Q: The target is a NIPSNAP family containing protein, possibly a single domain of it: MKTIQLRTYTIVDGEFDAFLEWWKEWMPRVRAAAGFGIEFAYAVRESNQFVWAVSIEGDEAAFLELESTYMASEGRAEAFAGVPQRVAVSKVGFVEALA

The starting binder is an antibody Fv with a heavy chain (HC) and a light chain (LC): VH: QVQLVQSGAEVKKPGASVKLSCKASGFPFSSSNFSWVRQAPGQGLEWMGEIAIDLDATNYAQKFQGRVTITADTSTSTAYMELSSLRSEDTAVYYCARVKHIVVIVGGIIWYDYFDSWGQGTLVTVSS VL: DIQMTQSPSSLSASVGDKVTITCHASQGINNDLAWYQQKPGKAPKPLIYAASNLASGVPSRFSGGGSGADYTLTISSLQPEDFATYYCQQGYSDEFTFGQGTKVEIK

This is the structural model for those sequences.
């Protein structure tokens, strides 16, 4: 069973390229090290948005428990150390893949 | 079960600051978004801002920009709201509320947002 | 900012009456609208999300409708526990806003 979480960010004006550089440097490896897969990641420049999805093999309860562990991890702490806020709005929810 | 328990009532003088707390239990705190909403006596609800805890990302209503600070402490599962430069019109009950995001895929990706859990409220009285 | 305007501001009704409250947004909000019930001295309680979905534990006499910029909350047969103030709230923009409220009073 795969649980997938869709993440949609609106990026702070003028911070889009810096956000992408930070995301590419850190998120694939820190998420993978914590046990997450990344299903896709798209920069939607016309609307200043970043849309991506993370996944685990397991149910929603397992996903949320792993996310709690990830939030406390040294890898996550290192990735966010000294990083200014570049996401203005975040919407996150579970989705089902059909294709 | 989901619970949001807020700190006790406060009495402040104009020009002071107040910092309110909201302790969460019964759900994954670090994966949640929280808003602060206030209600002046006899008045309606007014959204002040939110925090996305997993990103430490805050978004404030323009009216409160520069006076409000929303923070969270994941080690204690507690969200905070600080309001500075208090005036008598800041007298209100202040609520914390968990933001629920619901995604629906019907010909596209659509998000719906609402406050699914609320704290009991904290009365802040600002008087000279 | 998206301004939310409720109508009426207050109403008096009897138990068993059908009650309809409207909420107008200053622009289309794509059904990202919620309704709350608030009783004196209590926190608001969610009733409806996504314009028409009942929140958990909400009786079926409550229903929501509308689209675009215009939405309704309907109570099909008013009960004694339904005398309260009702608020709409949009979540479509980055800054959430509420309507000014509709007080439903016993006649």
């Amino acid at each position: 069973m795969k649980t997938i979480q869709l993440r949609t960010y609106t990026i702070v004006d003028g911070e889009f390229d810096a956000f992408l550089e930070w995301w590419k440097e850190w998120m694939p490896r820190v998420r993978a090290a914590a046990g997450f897969g990344i299903e896709f990641a798209y920069a939607v420049r016309e609307s200043n948005q970043f849309v991506w999805a993370v996944s685990i093999e397991g149910d929603e309860a397992a996903f949320l428990e792993l996310e709690s562990t990830y939030m406390a991890s040294e890898g996550r702490a290192e990735a966010f150390a000294g990083v200014p806020q570049r996401v203005a709005v975040s919407k996150v929810g579970f989705v089902e893949a059909l294709a | 079960q989901v619970q949001l328990v807020q700190s006790g009532a406060e009495v402040k003088k104009p020009g002071a600051s107040v910092k309110l707390s909201c302790k969460a239990s019964g759900f994954p705190f670090s994966s949640s978004n929280f808003s602060w909403v206030r209600q002046a006596p006899g008045q309606g609800l007014e959204w002040m801002g939110e925090i996305a805890i997993d990103l430490d990302a805050t978004n404030y209503a323009q009216k409160f920009q520069g006076r409000v600070t929303i923070t969270a402490d994941t080690s204690t599962s507690t969200a905070y709201m600080e309001l500075s430069s208090l005036r008598s019109e800041d007298t209100a009950v202040y609520y914390c509320a968990r933001v629920k995001h619901i995604v629906v895929i019907v010909g596209g990706i659509i998000w719906y947002d609402y406050f699914d859990s609320w704290g009991q409220g904290t009365l802040v009285t600002v008087s000279s | 900012d998206i301004q939310m305007t409720q109508s009426p501001s207050s109403l008096s009704a009897s138990v068993g009456d059908k009650v309809t409250i409207t909420c107008h947004a200053s622009q289309g909000i794509n059904n990202d609208l919620a309704w709350y019930q608030q009783k004196p001295g209590k926190a608001p309680k969610p009733l409806i999300y996504a314009a028409s979905n009942l929140a958990s534990g909400v009786p079926s006499r409550f229903s929501g409708g509308g689209s675009g910029a215009d939405y309704t909350l309907t109570i099909s047969s008013l009960q004694p526990e339904d005398f309260a103030t009702y608020y709409c709230q949009q979540g479509y923009s980055d800054e959430f806003t509420f309507g000014q409220g509709t007080k439903v009073e016993i006649k």

How does it sit?

A: All structures and binding outcomes here are computed, not measured. Numbering runs sequentially along each chain.

HC Pro28 and Ser30 rest against the target's helical Leu64 and Met71. HC Asp54 forms a salt bridge with target Arg7, HC Leu55 nestles among Tyr9, Phe80 and Val87, and HC Ala57 and Thr58 meet the loop residue Gln85. Along the target's strands, HC Asn33 hydrogen-bonds to the Ser90 backbone, the HC CDR3 loop covers Leu6, Thr8 and Lys91 to Gly93, and the LC reaches Val89 and Lys91.

Q: The first round swaps HC serine 30 to threonine, lysine 100 to tyrosine, isoleucine 105 to valine and valine 106 to isoleucine. Does that damage the interface?

A: No, predicted binding holds. Thr30 lies against target Met71 as serine does. Positions 100 and 106 have no lasting contact before or after, and 105 loses only a faint touch on target Val95. The parent sequence, meaning the best design so far, stays.

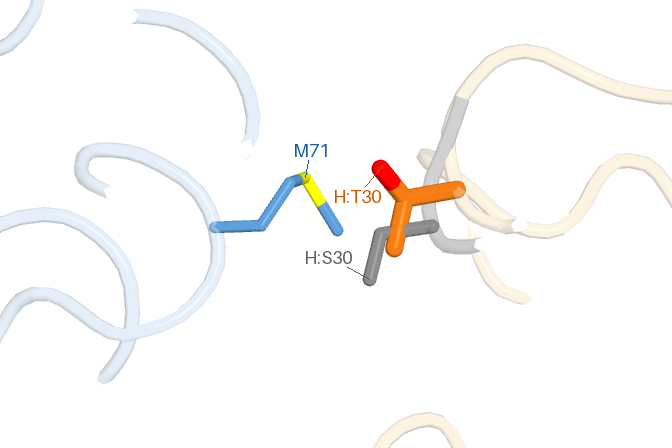
HC serine 30 to threonine beside target Met71, with the old side chain gray, the new one orange and target residues blue. Each close-up shows one of several predicted models, with close polar atoms joined by dashes; a bond that most other predictions lack is treated as absent in the text.

Q: Is the target bound less tightly after HC asparagine 59 to tryptophan?

A: No, about equally tightly in the prediction. Asparagine only grazes target Ala88 and Val89, while the broad indole ring lies against both and Ser90. The added contact brings no clear gain, so the parent sequence stays.

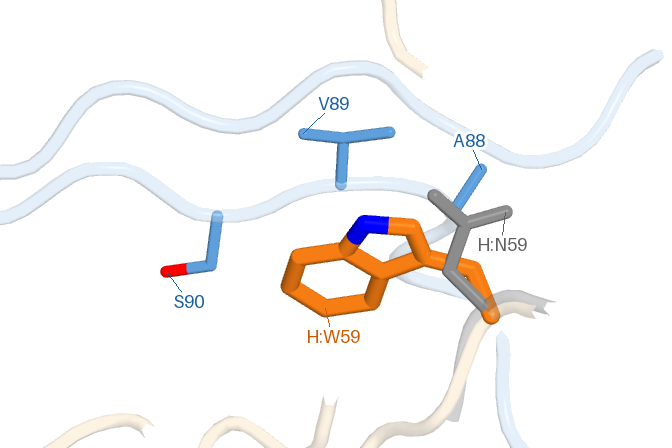
HC asparagine 59 to tryptophan, with target Ala88, Val89 and Ser90.

Q: Is HC serine 30 to alanine likely to gain or lose affinity?

A: Neither; predicted affinity holds. Alanine still meets target Met71, and HC Ala57 picks up target Val87. The serine hydroxyl appears dispensable beside this nonpolar methionine. The swap is not kept.

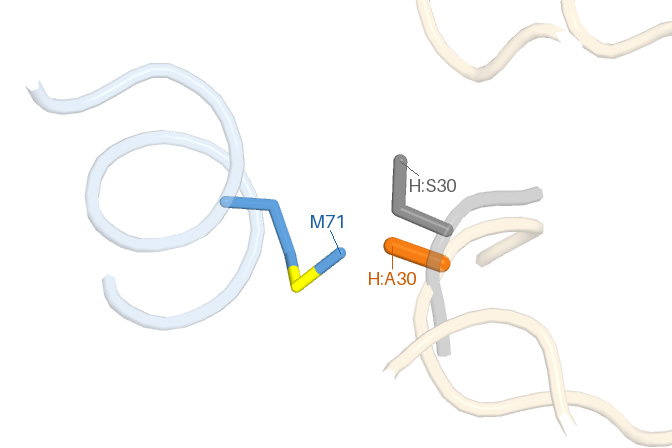
HC serine 30 to alanine, with target Met71.

Q: What does HC alanine 57 to valine do to target engagement?

A: Engagement is predicted to weaken, so alanine stays. Position 57 moves from target Gln85 to Val87, and backbone hydrogen bonding to Gln85 passes from HC Thr58 to Leu55 and Asp56. HC Ser30 loses target Met71, and HC Asn33 loses its bond to Ser90. The branched side chain may shift the loop at its neighbors' expense.

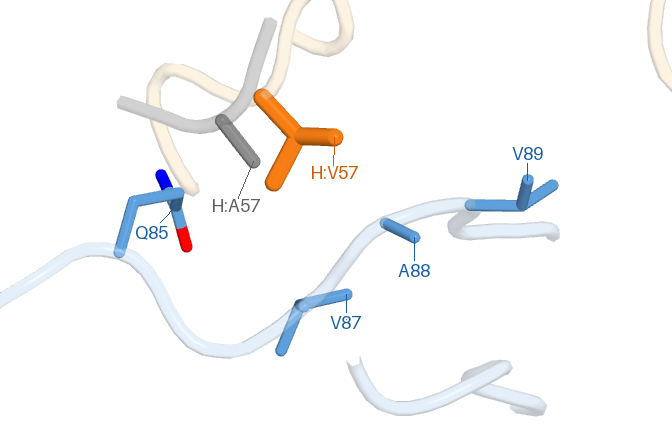
HC alanine 57 to valine, with target Gln85, Val87, Ala88 and Val89.

Q: Where does LC tyrosine 92 to serine land relative to the parent sequence?

A: On par in the prediction. Neither residue keeps contact with the target, which probably explains why losing the ring costs nothing evident. The parent sequence stays.

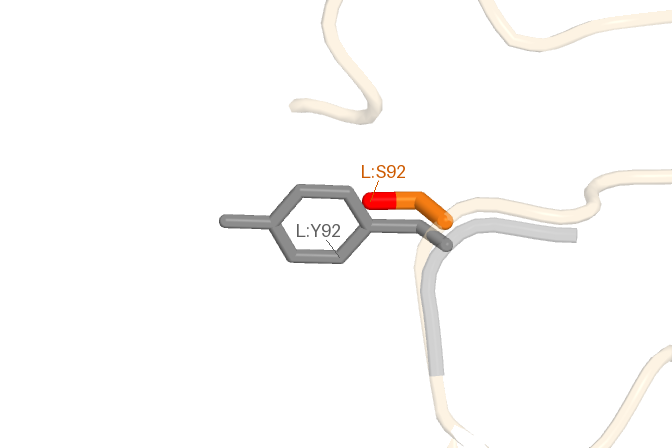
LC tyrosine 92 to serine, with no target residue near enough to draw.

Q: Take HC aspartate 54 to asparagine and aspartate 56 to tyrosine, with LC aspartate 32 to leucine and tyrosine 92 to valine. Does the interface suffer?

A: Yes, predicted binding suffers badly, and no reliable binding arrangement emerges. In the parent sequence, HC Asp54 pairs with target Arg7, touches Met71 and makes a backbone hydrogen bond with Arg76, though it sits near the like-charged Glu67. HC Asp56 and LC Asp32 only brush target Gln85 and Lys91, respectively, and LC Tyr92 stands clear. Losing the salt bridge is a plausible cause, but no swap is isolated. All are dropped.

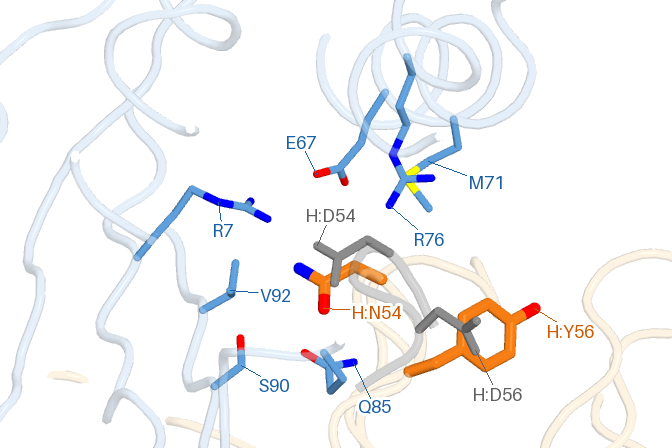
HC aspartate 54 to asparagine and aspartate 56 to tyrosine, with target residues including Arg7, Glu67, Arg76 and Gln85.

Q: Does HC threonine 58 to asparagine loosen binding?

A: No, the modelled binding is about as tight. The backbone hydrogen bond to target Gln85 survives while threonine's additional bond to it disappears, suggesting that bond contributes little. The parent sequence stays.

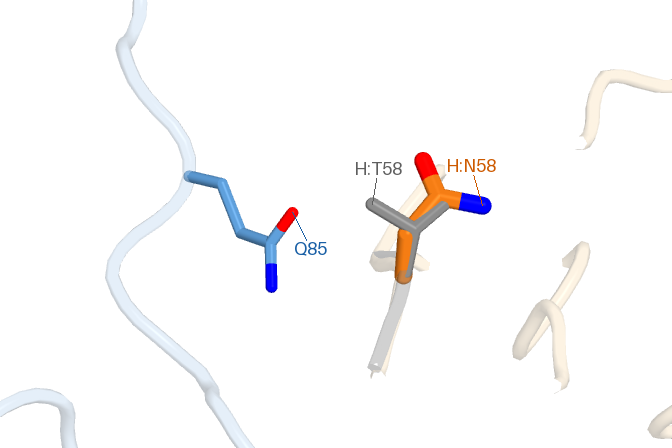
HC threonine 58 to asparagine, with target Gln85.

Q: Would HC isoleucine 105 to threonine gain or lose affinity?

A: It is predicted to gain, and this becomes the parent sequence. Isoleucine skims target Val95 and threonine makes no persistent contact, so the contacts don't explain the gain. A polar group may suit an exposed loop position.

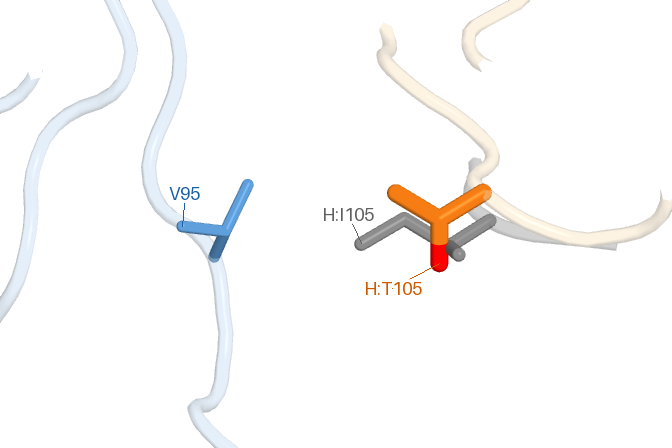
HC isoleucine 105 to threonine, with target Val95.

Q: What follows for engagement from HC proline 28 to phenylalanine?

A: Stronger predicted engagement, and the swap carries forward. Proline touches target Leu64, whereas phenylalanine also reaches Glu65. The larger ring probably covers more of the helix, including the leucine's nonpolar surface.

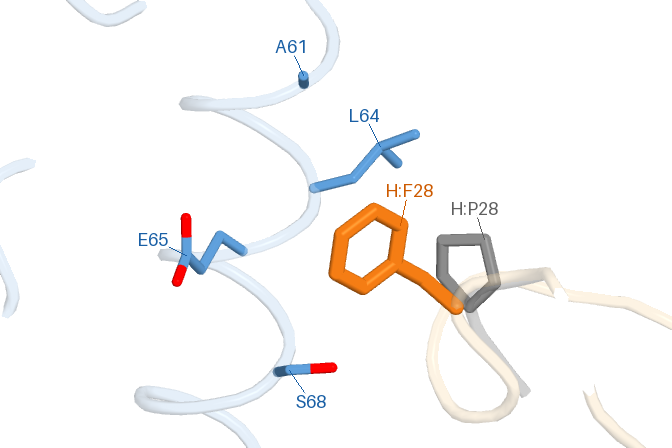
HC proline 28 to phenylalanine, with target Ala61, Leu64, Glu65 and Ser68.

Q: Next come HC isoleucine 53 to alanine, leucine 55 to aspartate and threonine 105 to serine, plus LC aspartate 94 to tryptophan. Where does that land?

A: Far below the parent sequence in the prediction, with no dependable placement on the target, so it is discarded. Beforehand, HC Ile53 and Thr105 lightly touch target Met71 and Val95, respectively, and LC Asp94 rests on Val89. HC Leu55 sits among target Tyr9, Phe80 and Val87. Putting a charge in that hydrophobic patch is likely costly, though the other swaps may contribute.

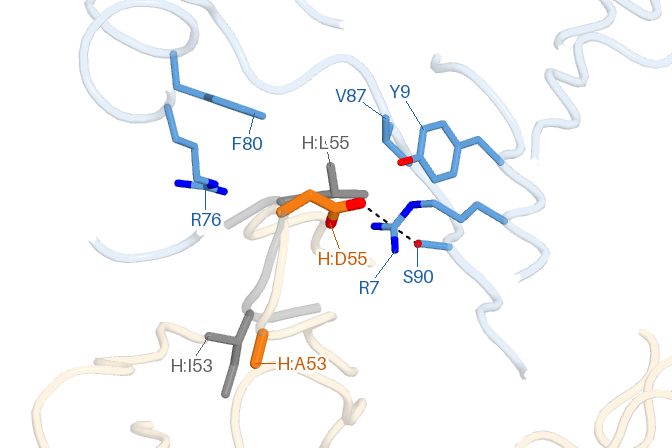
HC leucine 55 to aspartate and isoleucine 53 to alanine, with target residues including Tyr9, Phe80 and Val87.

Q: Is the interface harmed by HC asparagine 59 to tryptophan, histidine 101 to tyrosine and valine 103 to phenylalanine, with LC phenylalanine 96 to valine?

A: No, predicted binding benefits, and all four enter the parent sequence. HC Phe103 keeps valine's contacts with target Gly93 and Val95 and adds Leu6 and Val92, a nonpolar surface suited to a ring. HC Trp59 lies on target Val89 and Ser90, HC Tyr101 meets Lys91 as histidine does, and LC position 96 stays off the target.

Elsewhere, HC Phe28 gains target Ser68, and the backbones of HC Leu55 and Asp56 take over Gln85 from Ala57 and Thr58. The gain belongs to the set; Trp59 alone made little difference earlier.

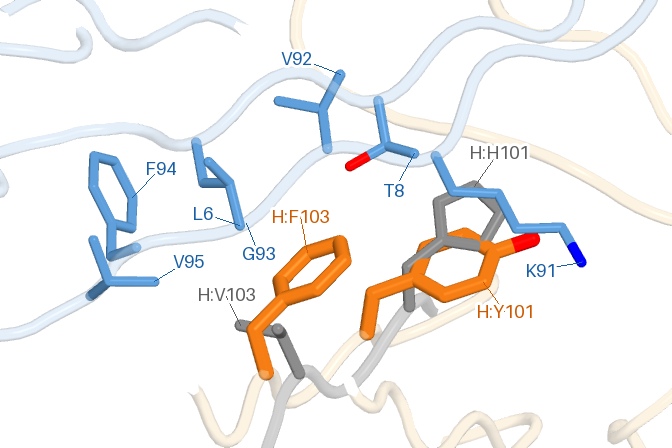
HC valine 103 to phenylalanine and histidine 101 to tyrosine, with target residues including Leu6, Lys91, Val92, Gly93 and Val95.

Q: Is the target held less tightly after HC threonine 58 to isoleucine?

A: No, about equally tightly by prediction. Position 58 now only grazes target Ala88 with either side chain, so it seems to have little at stake. Threonine stays.

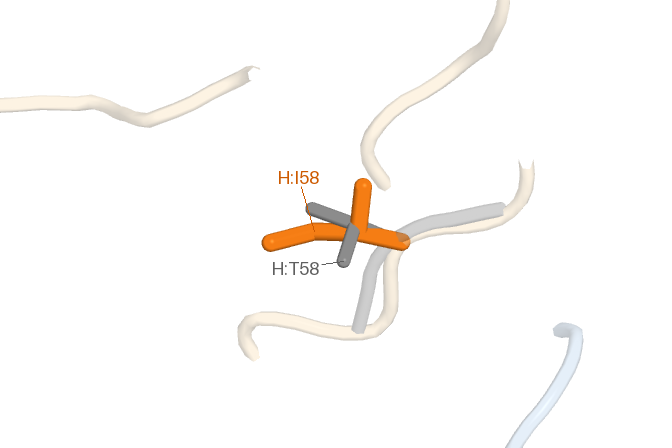
HC threonine 58 to isoleucine, with no target residue in drawing range.

Q: Consider HC serine 31 to lysine, alanine 57 to lysine, threonine 105 to proline and isoleucine 109 to valine. Is affinity gained or lost?

A: A large loss is predicted, and the complex cannot be modelled with confidence. In the parent sequence, which stays, HC Ser31 hydrogen-bonds to target Glu67, Ala57 sits against Val87, Ile109 brushes Leu6 and Thr105 is free. Long lysines may crowd sites that fit small residues, and proline may distort the loop, but these effects cannot be separated.

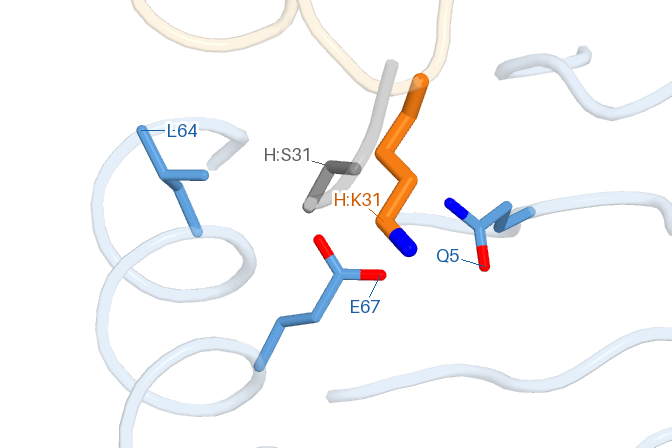
HC serine 31 to lysine, with target Gln5, Leu64 and Glu67.

Q: How does HC leucine 55 to glycine affect engagement?

A: Predicted engagement is far weaker, so leucine stays. The backbone hydrogen bond to target Gln85 remains, but the packing against Tyr9, Phe80 and Val87 vanishes. This lone swap suggests the patch needs a hydrophobic side chain, though glycine may also loosen the loop.

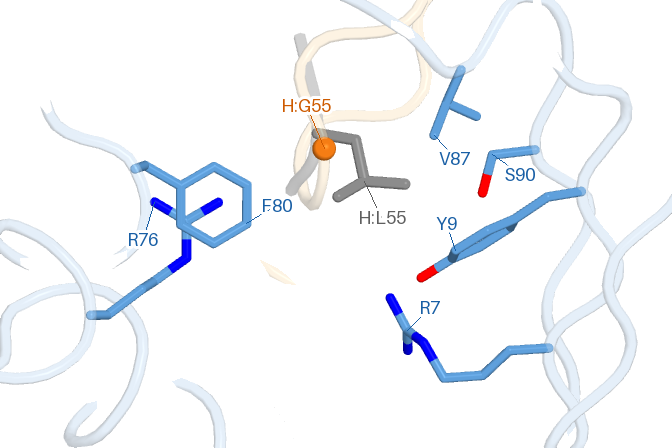
HC leucine 55 to glycine, with target residues including Tyr9, Phe80 and Val87.

Q: Where do HC alanine 57 to serine and phenylalanine 103 to asparagine, with LC glycine 91 to valine and serine 93 to threonine, land?

A: Far below the parent sequence in the prediction, and none is kept. HC Asn103 retains only target Val95, giving up Leu6, Val92 and Gly93. HC Ser57 trades packing on target Val87 for hydrogen bonds to its backbone and to Gln85. LC position 91 still skims target Lys91, while LC 93 loses its faint touch there. HC Trp111 gains target Leu6, Thr8 and Val92, apparently without compensating. The missing ring is a likely contributor, though not isolated here.

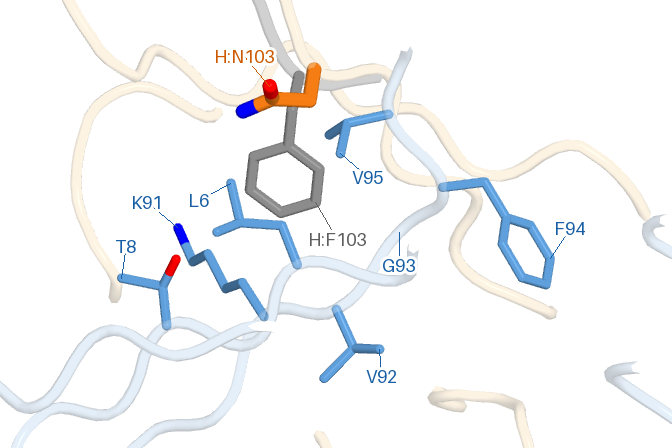
HC phenylalanine 103 to asparagine, with target residues including Leu6, Val92, Gly93 and Val95.

Q: Does HC phenylalanine 103 to leucine damage the interface?

A: Yes, predicted binding suffers greatly, so phenylalanine stays. Leucine, like asparagine, keeps only target Val95. HC Phe28 loses target Ser68, Gln85 passes back from HC Leu55 and Asp56 to Ala57 and Thr58, and HC Trp59 gains target Ala88. Hydrophobicity alone seems insufficient; the ring's reach and flat shape probably matter.

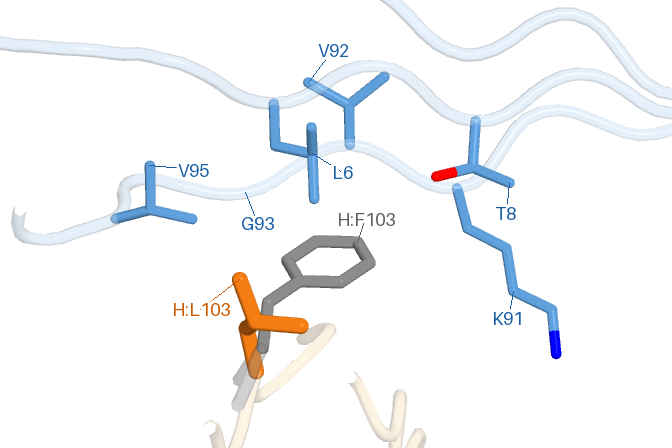
HC phenylalanine 103 to leucine, with target residues including Leu6, Val92, Gly93 and Val95.

Q: Which design is best overall?

A: The one carrying HC Phe28, Trp59, Tyr101, Phe103 and Thr105 with LC Val96. It is predicted to bind far better than the start, with moderate confidence in the modelled interface.

Its sequence is: VH: QVQLVQSGAEVKKPGASVKLSCKASGFFFSSSNFSWVRQAPGQGLEWMGEIAIDLDATWYAQKFQGRVTITADTSTSTAYMELSSLRSEDTAVYYCARVKYIFVTVGGIIWYDYFDSWGQGTLVTVSS VL: DIQMTQSPSSLSASVGDKVTITCHASQGINNDLAWYQQKPGKAPKPLIYAASNLASGVPSRFSGGGSGADYTLTISSLQPEDFATYYCQQGYSDEVTFGQGTKVEIK

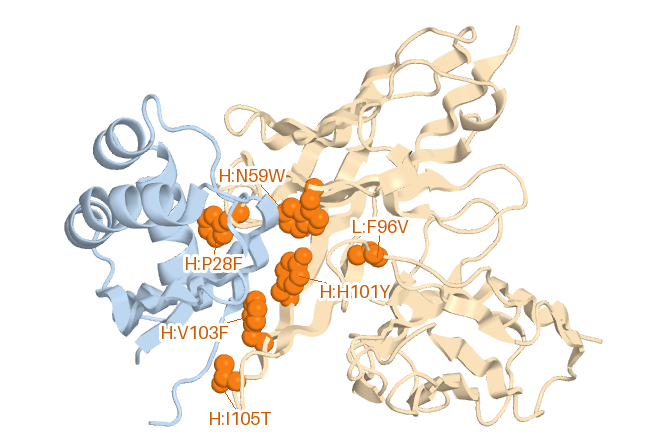
The whole final complex, with the target pale blue, the binder pale orange and side chains that differ from the start as orange spheres.

Q: What does this target want from a binder?

A: The predictions favor well-fitted nonpolar side chains: leucine at HC 55 against target Tyr9, Phe80 and Val87, phenylalanine at HC 103 across Leu6, Val92, Gly93 and Val95, and phenylalanine at HC 28 on the helix around Leu64. They also favor threonine over isoleucine at HC 105, for unclear reasons.

With less direct evidence, they support keeping HC Asp54 opposite target Arg7, HC Ser31 by Glu67 and HC Asn33 by Ser90. In the best design, HC Tyr101, HC Trp111 and the salt-bridging LC Asp94 surround target Lys91, and HC Trp59 covers Val89 and Ser90. HC 30, HC 58 and LC 92 tolerate the single swaps tried.

The predictions argue against stripping the side chain from HC 55, shrinking the ring at HC 103 or enlarging HC Ala57 to valine. Charges at HC 55 or 57 also look risky, though they appear only alongside other swaps.